# Side-chain swaps in a nanobody against a cupin protein

The target is a cupin type-1 domain-containing protein.

Target sequence: MPINKEGKVDKGWGYELIFASNDLYCGKIMVFNRKGAKFSMHYHAKKDESWFVNAGKFLLSWIDTKDATLYTKELNEGDTWRNIPFLPHQVQCLTDNGSITEVSTADDPNDNYRIIKGDNQTSPATTEEK

Starting nanobody, numbered sequentially along the chain: EVQLVESGGGVVQPGGSLRLSCAASGFTGSILITYWYRQAAGIERELIASIISSGSSHYVDSVKGRFTISRDNSENTMYLQMNSLRAEDTGLYYCTAFILLRTPSGEVPGVYWGQGTLVTVSS

Predicted complex (target, then binder):
Amino acid sequence: MPINKEGKVDKGWGYELIFASNDLYCGKIMVFNRKGAKFSMHYHAKKDESWFVNAGKFLLSWIDTKDATLYTKELNEGDTWRNIPFLPHQVQCLTDNGSITEVSTADDPNDNYRIIKGDNQTSPATTEEK
Amino acid sequence: EVQLVESGGGVVQPGGSLRLSCAASGFTGSILITYWYRQAAGIERELIASIISSGSSHYVDSVKGRFTISRDNSENTMYLQMNSLRAEDTGLYYCTAFILLRTPSGEVPGVYWGQGTLVTVSS
């Protein structure tokens, strides 16, 4: 059975441990290394993913494409969440450490459409001229 | 105050084309994502296309290849080019924007809707 172990991928908010990746599916553990750590608000064009909160607390934000409204929810240990394609989403770790398991369809680094920069931004997206 | 104003709707024969515009004004900040929705009588409003600030766009299958969403970053104006129109494309078309407002106390996200522009495709 082909198993692609992708290993550790460092991020500004912590790291990902990819324990399976192939043409059909991907499994990874996202580890957040500090209170306030967050990844970008983004969506995927193809990837369908589900999360399980292993440890810590998170503020989830998403835009519901049925009504274009920004919603938030606290995710706690044992909670689950699904991001369907084209659903913008972001989490911010509310605890000193946090961990989320993600299972998904096949992973593609180019299938990541960022809307708001994550992590340590006092002014995400910075100034944009109008 | 933030305003989104759609224009360009009208009556057109099947197979025809229309170009919808959505002009955004009344704010300082960034339009991060634009959506176009449509609503036919008696049906729930449906998302049909989206575009993010980098220019990447997405379409539902029913309009893919016929509709093109675009934006003019210099003028805060978003467009929907609709080609090969069909009777089932008839409806009220809404522009929506997710905007990061720049305020004295920081950046505040918000979602804003236009009033809609009517598209009628009739033989």

All structures and binding outcomes here are computed predictions, not measurements.

## Step 1: Ile31 to Asp and Ile52 to Glu

In the starting binder, our first reference, Ile31 in CDR1 has no steady partner, while Ile52 in CDR2 rests against target Tyr43 and Tyr113. With these swaps, the predicted complex weakens sharply. No reliable pose emerges; charge may suit those aromatic rings poorly, though either swap could contribute.

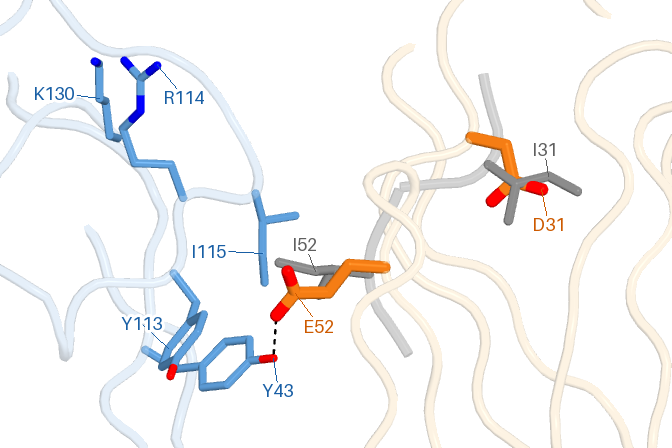
Ile31 to Asp and Ile52 to Glu, old side chains gray and new orange, with target Tyr43, Tyr113 and Ile115 in blue. Here and below, any dashes link polar atoms that lie close in one sampled model; the text goes by what most predictions agree on, which may be fewer bonds.

## Step 2: Glu107 to Ile

Binder Glu107, in CDR3, makes no lasting target contact. Isoleucine here weakens predicted binding. The binder's placement becomes uncertain, and the contacts do not explain why.

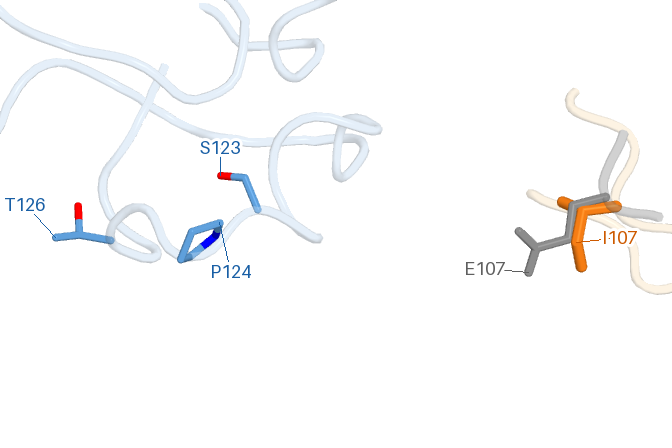
Glu107 to Ile, with target Ser123, Pro124 and Thr126.

## Step 3: Ile33 to Phe

Binder Ile33, in CDR1, only grazes target Tyr43 and Ile115. The phenylalanine variant shows a large loss of predicted affinity. It finds no dependable pose, perhaps because the ring needs more room than this position offers.

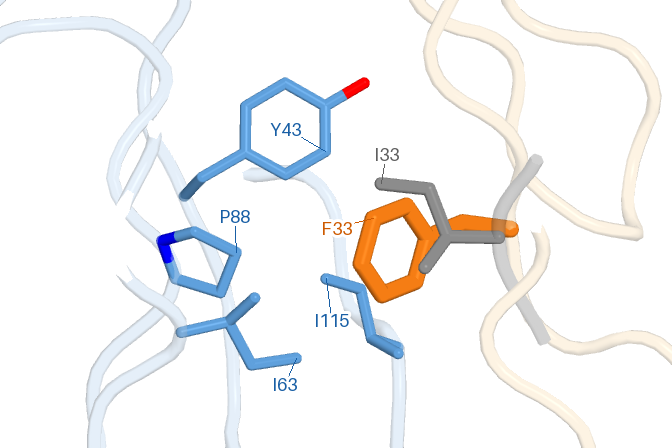
Ile33 to Phe, with target Tyr43, Ile63, Pro88 and Ile115.

## Step 4: Tyr35 to Leu and Glu107 to Asn

Binder Tyr35, in CDR1, lies against target Ile63, Thr65 and Ala68; Glu107 has no regular partner. Owing to this pair, the modelled complex is much weaker. Its arrangement is uncertain. Leucine may not replace the ring's broad surface, but the two effects cannot be separated.

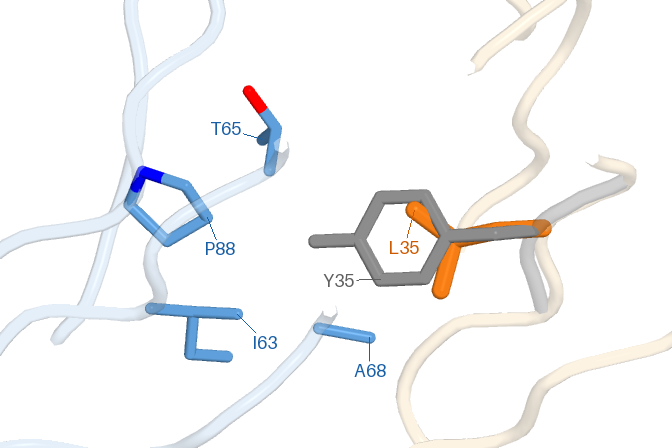
Tyr35 to Leu, overlaid on the reference pose, with target Ile63, Thr65 and Ala68.

## Step 5: Tyr35 to Lys and Glu107 to Ala

The same binder residues change: Tyr35, beside target Ile63, Thr65 and Ala68, and the unengaged Glu107. These swaps greatly weaken predicted binding. No trustworthy pose results. Lysine's charge may sit badly on a mostly nonpolar patch, and losing Glu107 could matter too.

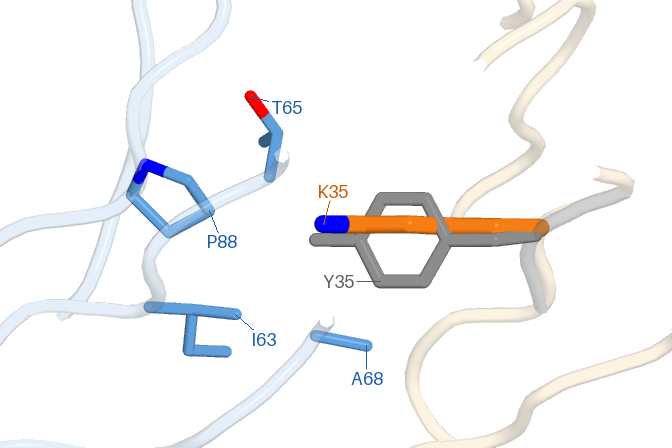
Tyr35 to Lys, overlaid on the reference pose, with target Ile63, Thr65 and Ala68.

## Step 6: Pro109 to Phe

Binder Pro109, in CDR3, touches target Leu70. The phenylalanine variant gains predicted affinity and becomes the reference. The ring keeps Leu70 and also reaches target Ile116, although binder Trp113 leaves target Ala68. Bridging hydrophobic side chains on two strands probably buries more nonpolar surface.

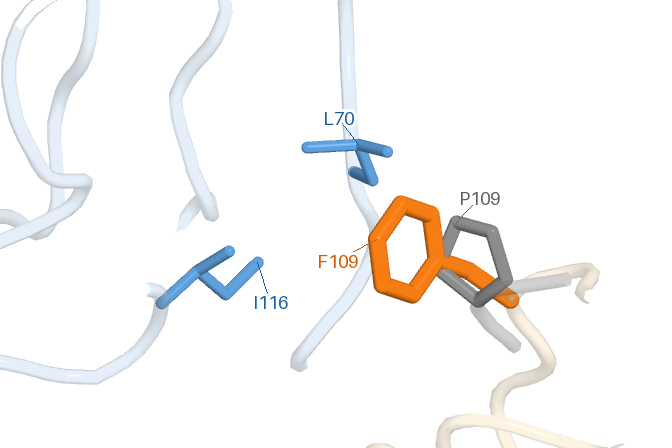
Pro109 to Phe, with target Leu70 and Ile116.

## Step 7: Ile33 to Leu and Ser56 to Ala

Binder Ile33 now leans on target Ile115, and Ser56, in CDR2, on target Tyr113. With both swaps, the predicted complex strengthens greatly, and both carry forward.

Each new residue keeps the same partner. Binder Phe98 and Trp113 pick up target Ala68, while binder Leu32, Tyr35 and Phe98 lose target Ile116, Ala68 and Leu70, respectively. Leucine's branching may fit better, or alanine may suit the aromatic neighbour better than a hydroxyl does; the contacts do not settle it.

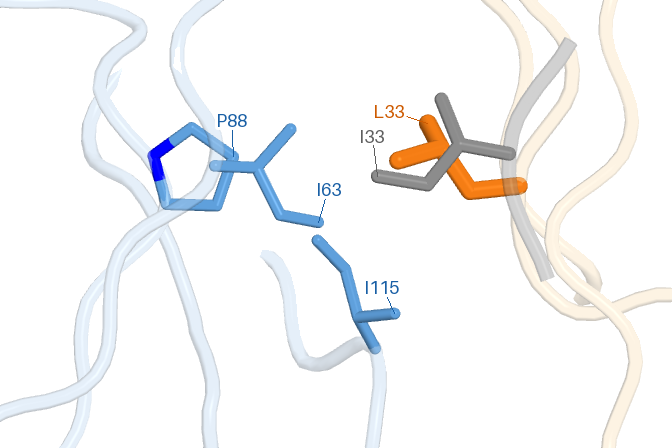
Ile33 to Leu, with target Ile63, Pro88 and Ile115.

## Step 8: His58 to Asn and Gly110 to Lys

Binder His58, in CDR2, sits among target Tyr43, Phe86 and Tyr113, hydrogen bonding to Tyr43. Gly110, in CDR3, has no steady contact. Together the swaps strengthen predicted binding, giving a new reference.

Asn58 hydrogen bonds to both target tyrosines and touches Ala45, Phe86 and Tyr113. Binder Tyr35 also gains a hydrogen bond to the backbone of target Phe86. These polar links plausibly help, though Lys110, which has no steady contact either, may contribute indirectly.

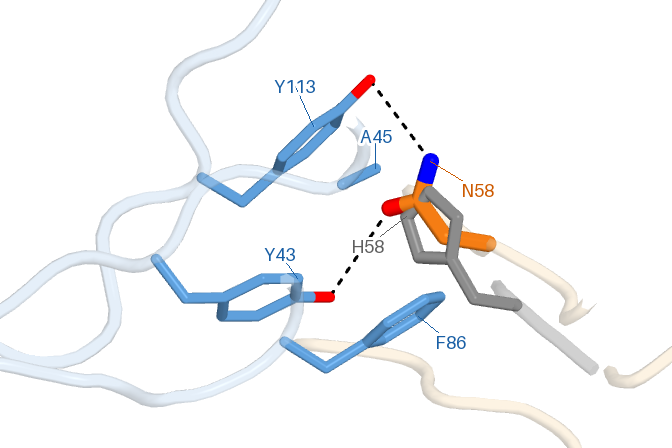
His58 to Asn, with target Tyr43, Ala45, Phe86 and Tyr113.

## Step 9: Asn58 to Ile and Phe98 to Tyr

Binder Asn58 bonds to target Tyr43 and Tyr113, while Phe98, in CDR3, covers target Ile63, Leu70 and Ile115. This variant suffers a large drop in predicted affinity.

Ile58 keeps its neighbours but cannot make those hydrogen bonds. Tyr98 bonds to the backbone of target Ala68 and Thr69, yet leaves Leu70 and Ile115. Either loss could outweigh the new bonds.

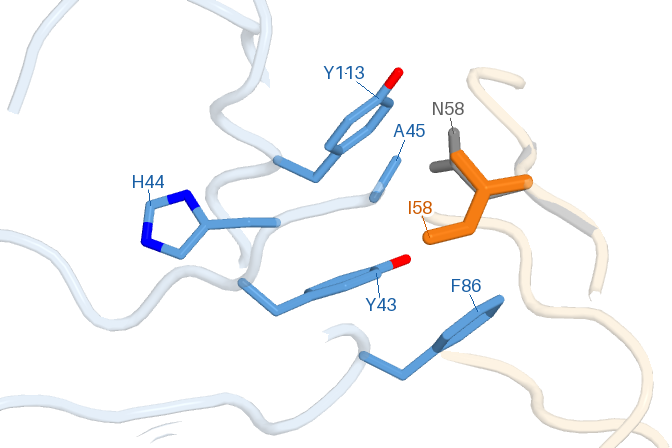
Asn58 to Ile, with target Tyr43, Ala45, Phe86 and Tyr113.

## Step 10: Ser50 to Trp

Binder Ser50, in CDR2, hydrogen bonds to target Tyr43 and touches Phe86. With tryptophan, the modelled complex holds about as well as before, and the reference stays. Trp50 preserves both interactions. A new salt bridge from binder Glu44 to target Lys66 may offset the loss of binder Tyr35's hydrogen bond.

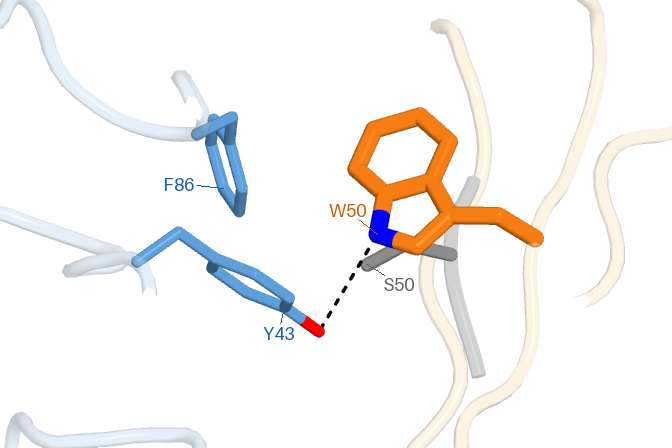
Ser50 to Trp, with target Tyr43 and Phe86.

## Step 11: Tyr35 to Phe

Binder Tyr35 touches target Ala68 and bonds to the backbone of Phe86. Removing its hydroxyl weakens predicted binding. The bond disappears, the ring meets target Thr65 instead, and binder Phe98 loses target Leu70 and Ile115. The hydroxyl probably helps position the ring and its neighbours.

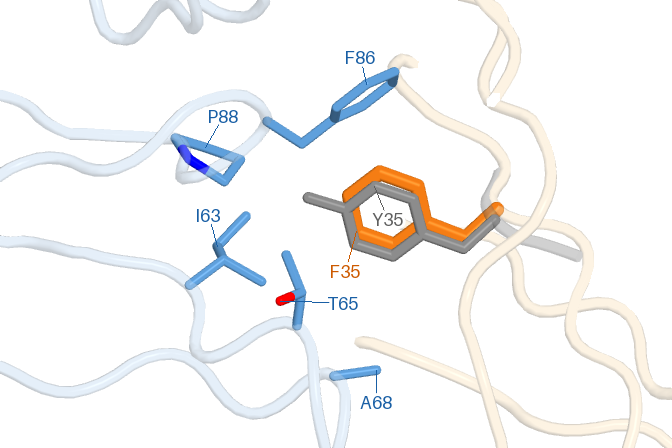
Tyr35 to Phe, with target Thr65, Ala68 and Phe86.

## Step 12: Leu32 to Ile

Binder Leu32, in CDR1, rests on target Ile115. Predicted affinity falls steeply in the isoleucine variant. Ile32 adds a contact with target Ile116, but binder Leu33 loses target Ile63, and binder Tyr35 and Leu47 lose their links to target Phe86. Branching nearer the backbone may shift the loop.

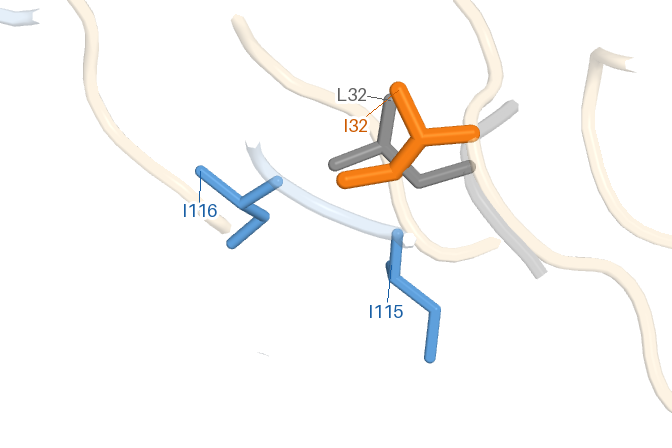
Leu32 to Ile, with target Ile115 and Ile116.

## Step 13: Ile52 to Tyr and Phe109 to Val

Binder Ile52 meets target Tyr43 and Tyr113, and Phe109 now touches only target Ile116. These swaps leave the predicted complex far weaker. No convincing pose remains. Tyrosine may crowd the target's rings, valine may fall short of its partner, or both.

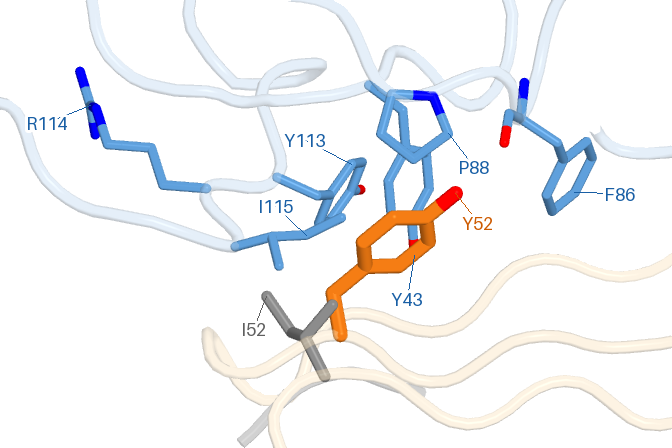
Ile52 to Tyr, overlaid on the reference pose, with target Tyr43, Phe86 and Tyr113.

## Step 14: Ile52 to Glu

Binder Ile52, against target Tyr43 and Tyr113, now changes alone. Glutamate here severely weakens predicted binding. The pose is again uncertain. This swap is enough by itself, probably because it trades hydrophobic packing for a charge that is costly to bury.

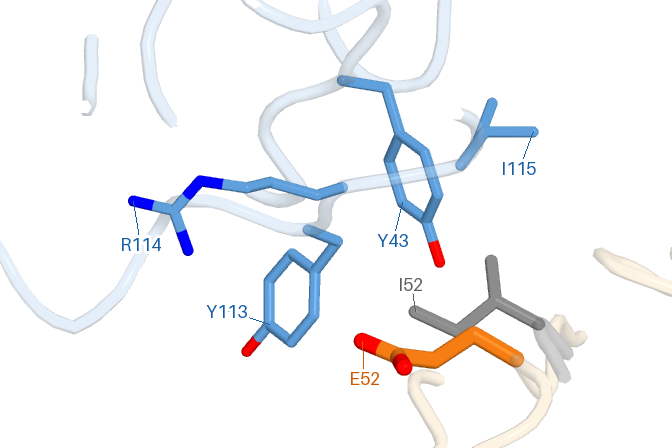
Ile52 to Glu, with target Tyr43, Tyr113, Arg114 and Ile115.

## Step 15: Phe109 to Ile

Binder Phe109 lies against target Ile116. The isoleucine variant loses predicted affinity. That contact survives, but binder Leu33 and Val111 lose target Ile63 and Thr69, respectively, and Asn58 loses its bond to target Tyr43. The ring may seat the binder better than smaller nonpolar side chains do.

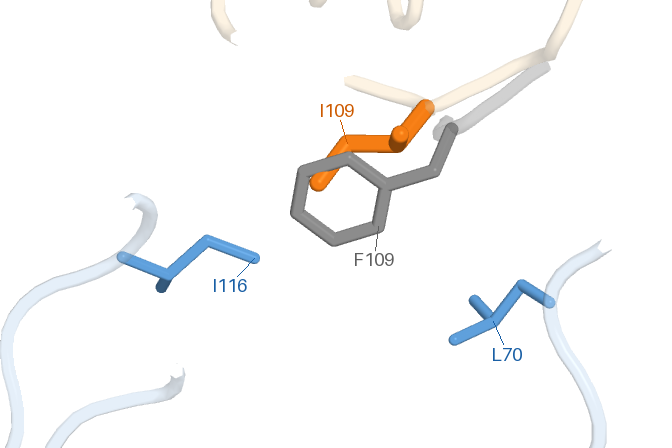
Phe109 to Ile, with target Leu70 and Ile116.

## What the predictions favor

The best design comes from step 8 and is predicted to bind far better than the start. It carries Ile33 to Leu, Ser56 to Ala, His58 to Asn, Pro109 to Phe and Gly110 to Lys.

Final sequence: EVQLVESGGGVVQPGGSLRLSCAASGFTGSILLTYWYRQAAGIERELIASIISSGASNYVDSVKGRFTISRDNSENTMYLQMNSLRAEDTGLYYCTAFILLRTPSGEVFKVYWGQGTLVTVSS

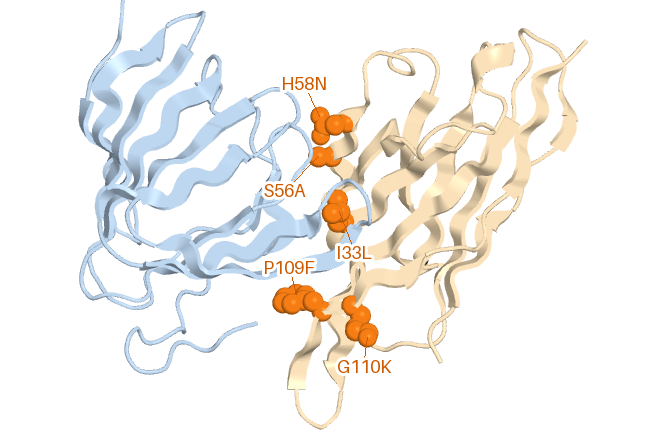
The final complex, target pale blue and binder pale orange, with side chains that differ from the start as orange spheres.

Over target Ile63, Leu70, Ile115 and Ile116, the predictions favor hydrophobic side chains of particular shapes: leucines at binder positions 32 and 33, and phenylalanines at 98 and 109.

Around target Tyr43, Phe86 and Tyr113, they favor nonpolar packing from binder Ile52 and Ala56, with hydrogen bonds from Tyr35, Ser50 and Asn58. Position 50 also tolerates tryptophan. The evidence for Leu33, Ala56, Asn58, Phe98 and Lys110 comes from paired swaps. Binder framework residues Tyr37, Leu47 and Trp113, never varied, hold the target's Thr65 to Ala68 stretch.

In the binder, the predictions argue against glutamate at 52, phenylalanine at 33, isoleucine at 32, 107 or 109, and losing the Tyr35 hydroxyl. They favor new contacts that leave the surrounding packing and hydrogen bonds largely intact.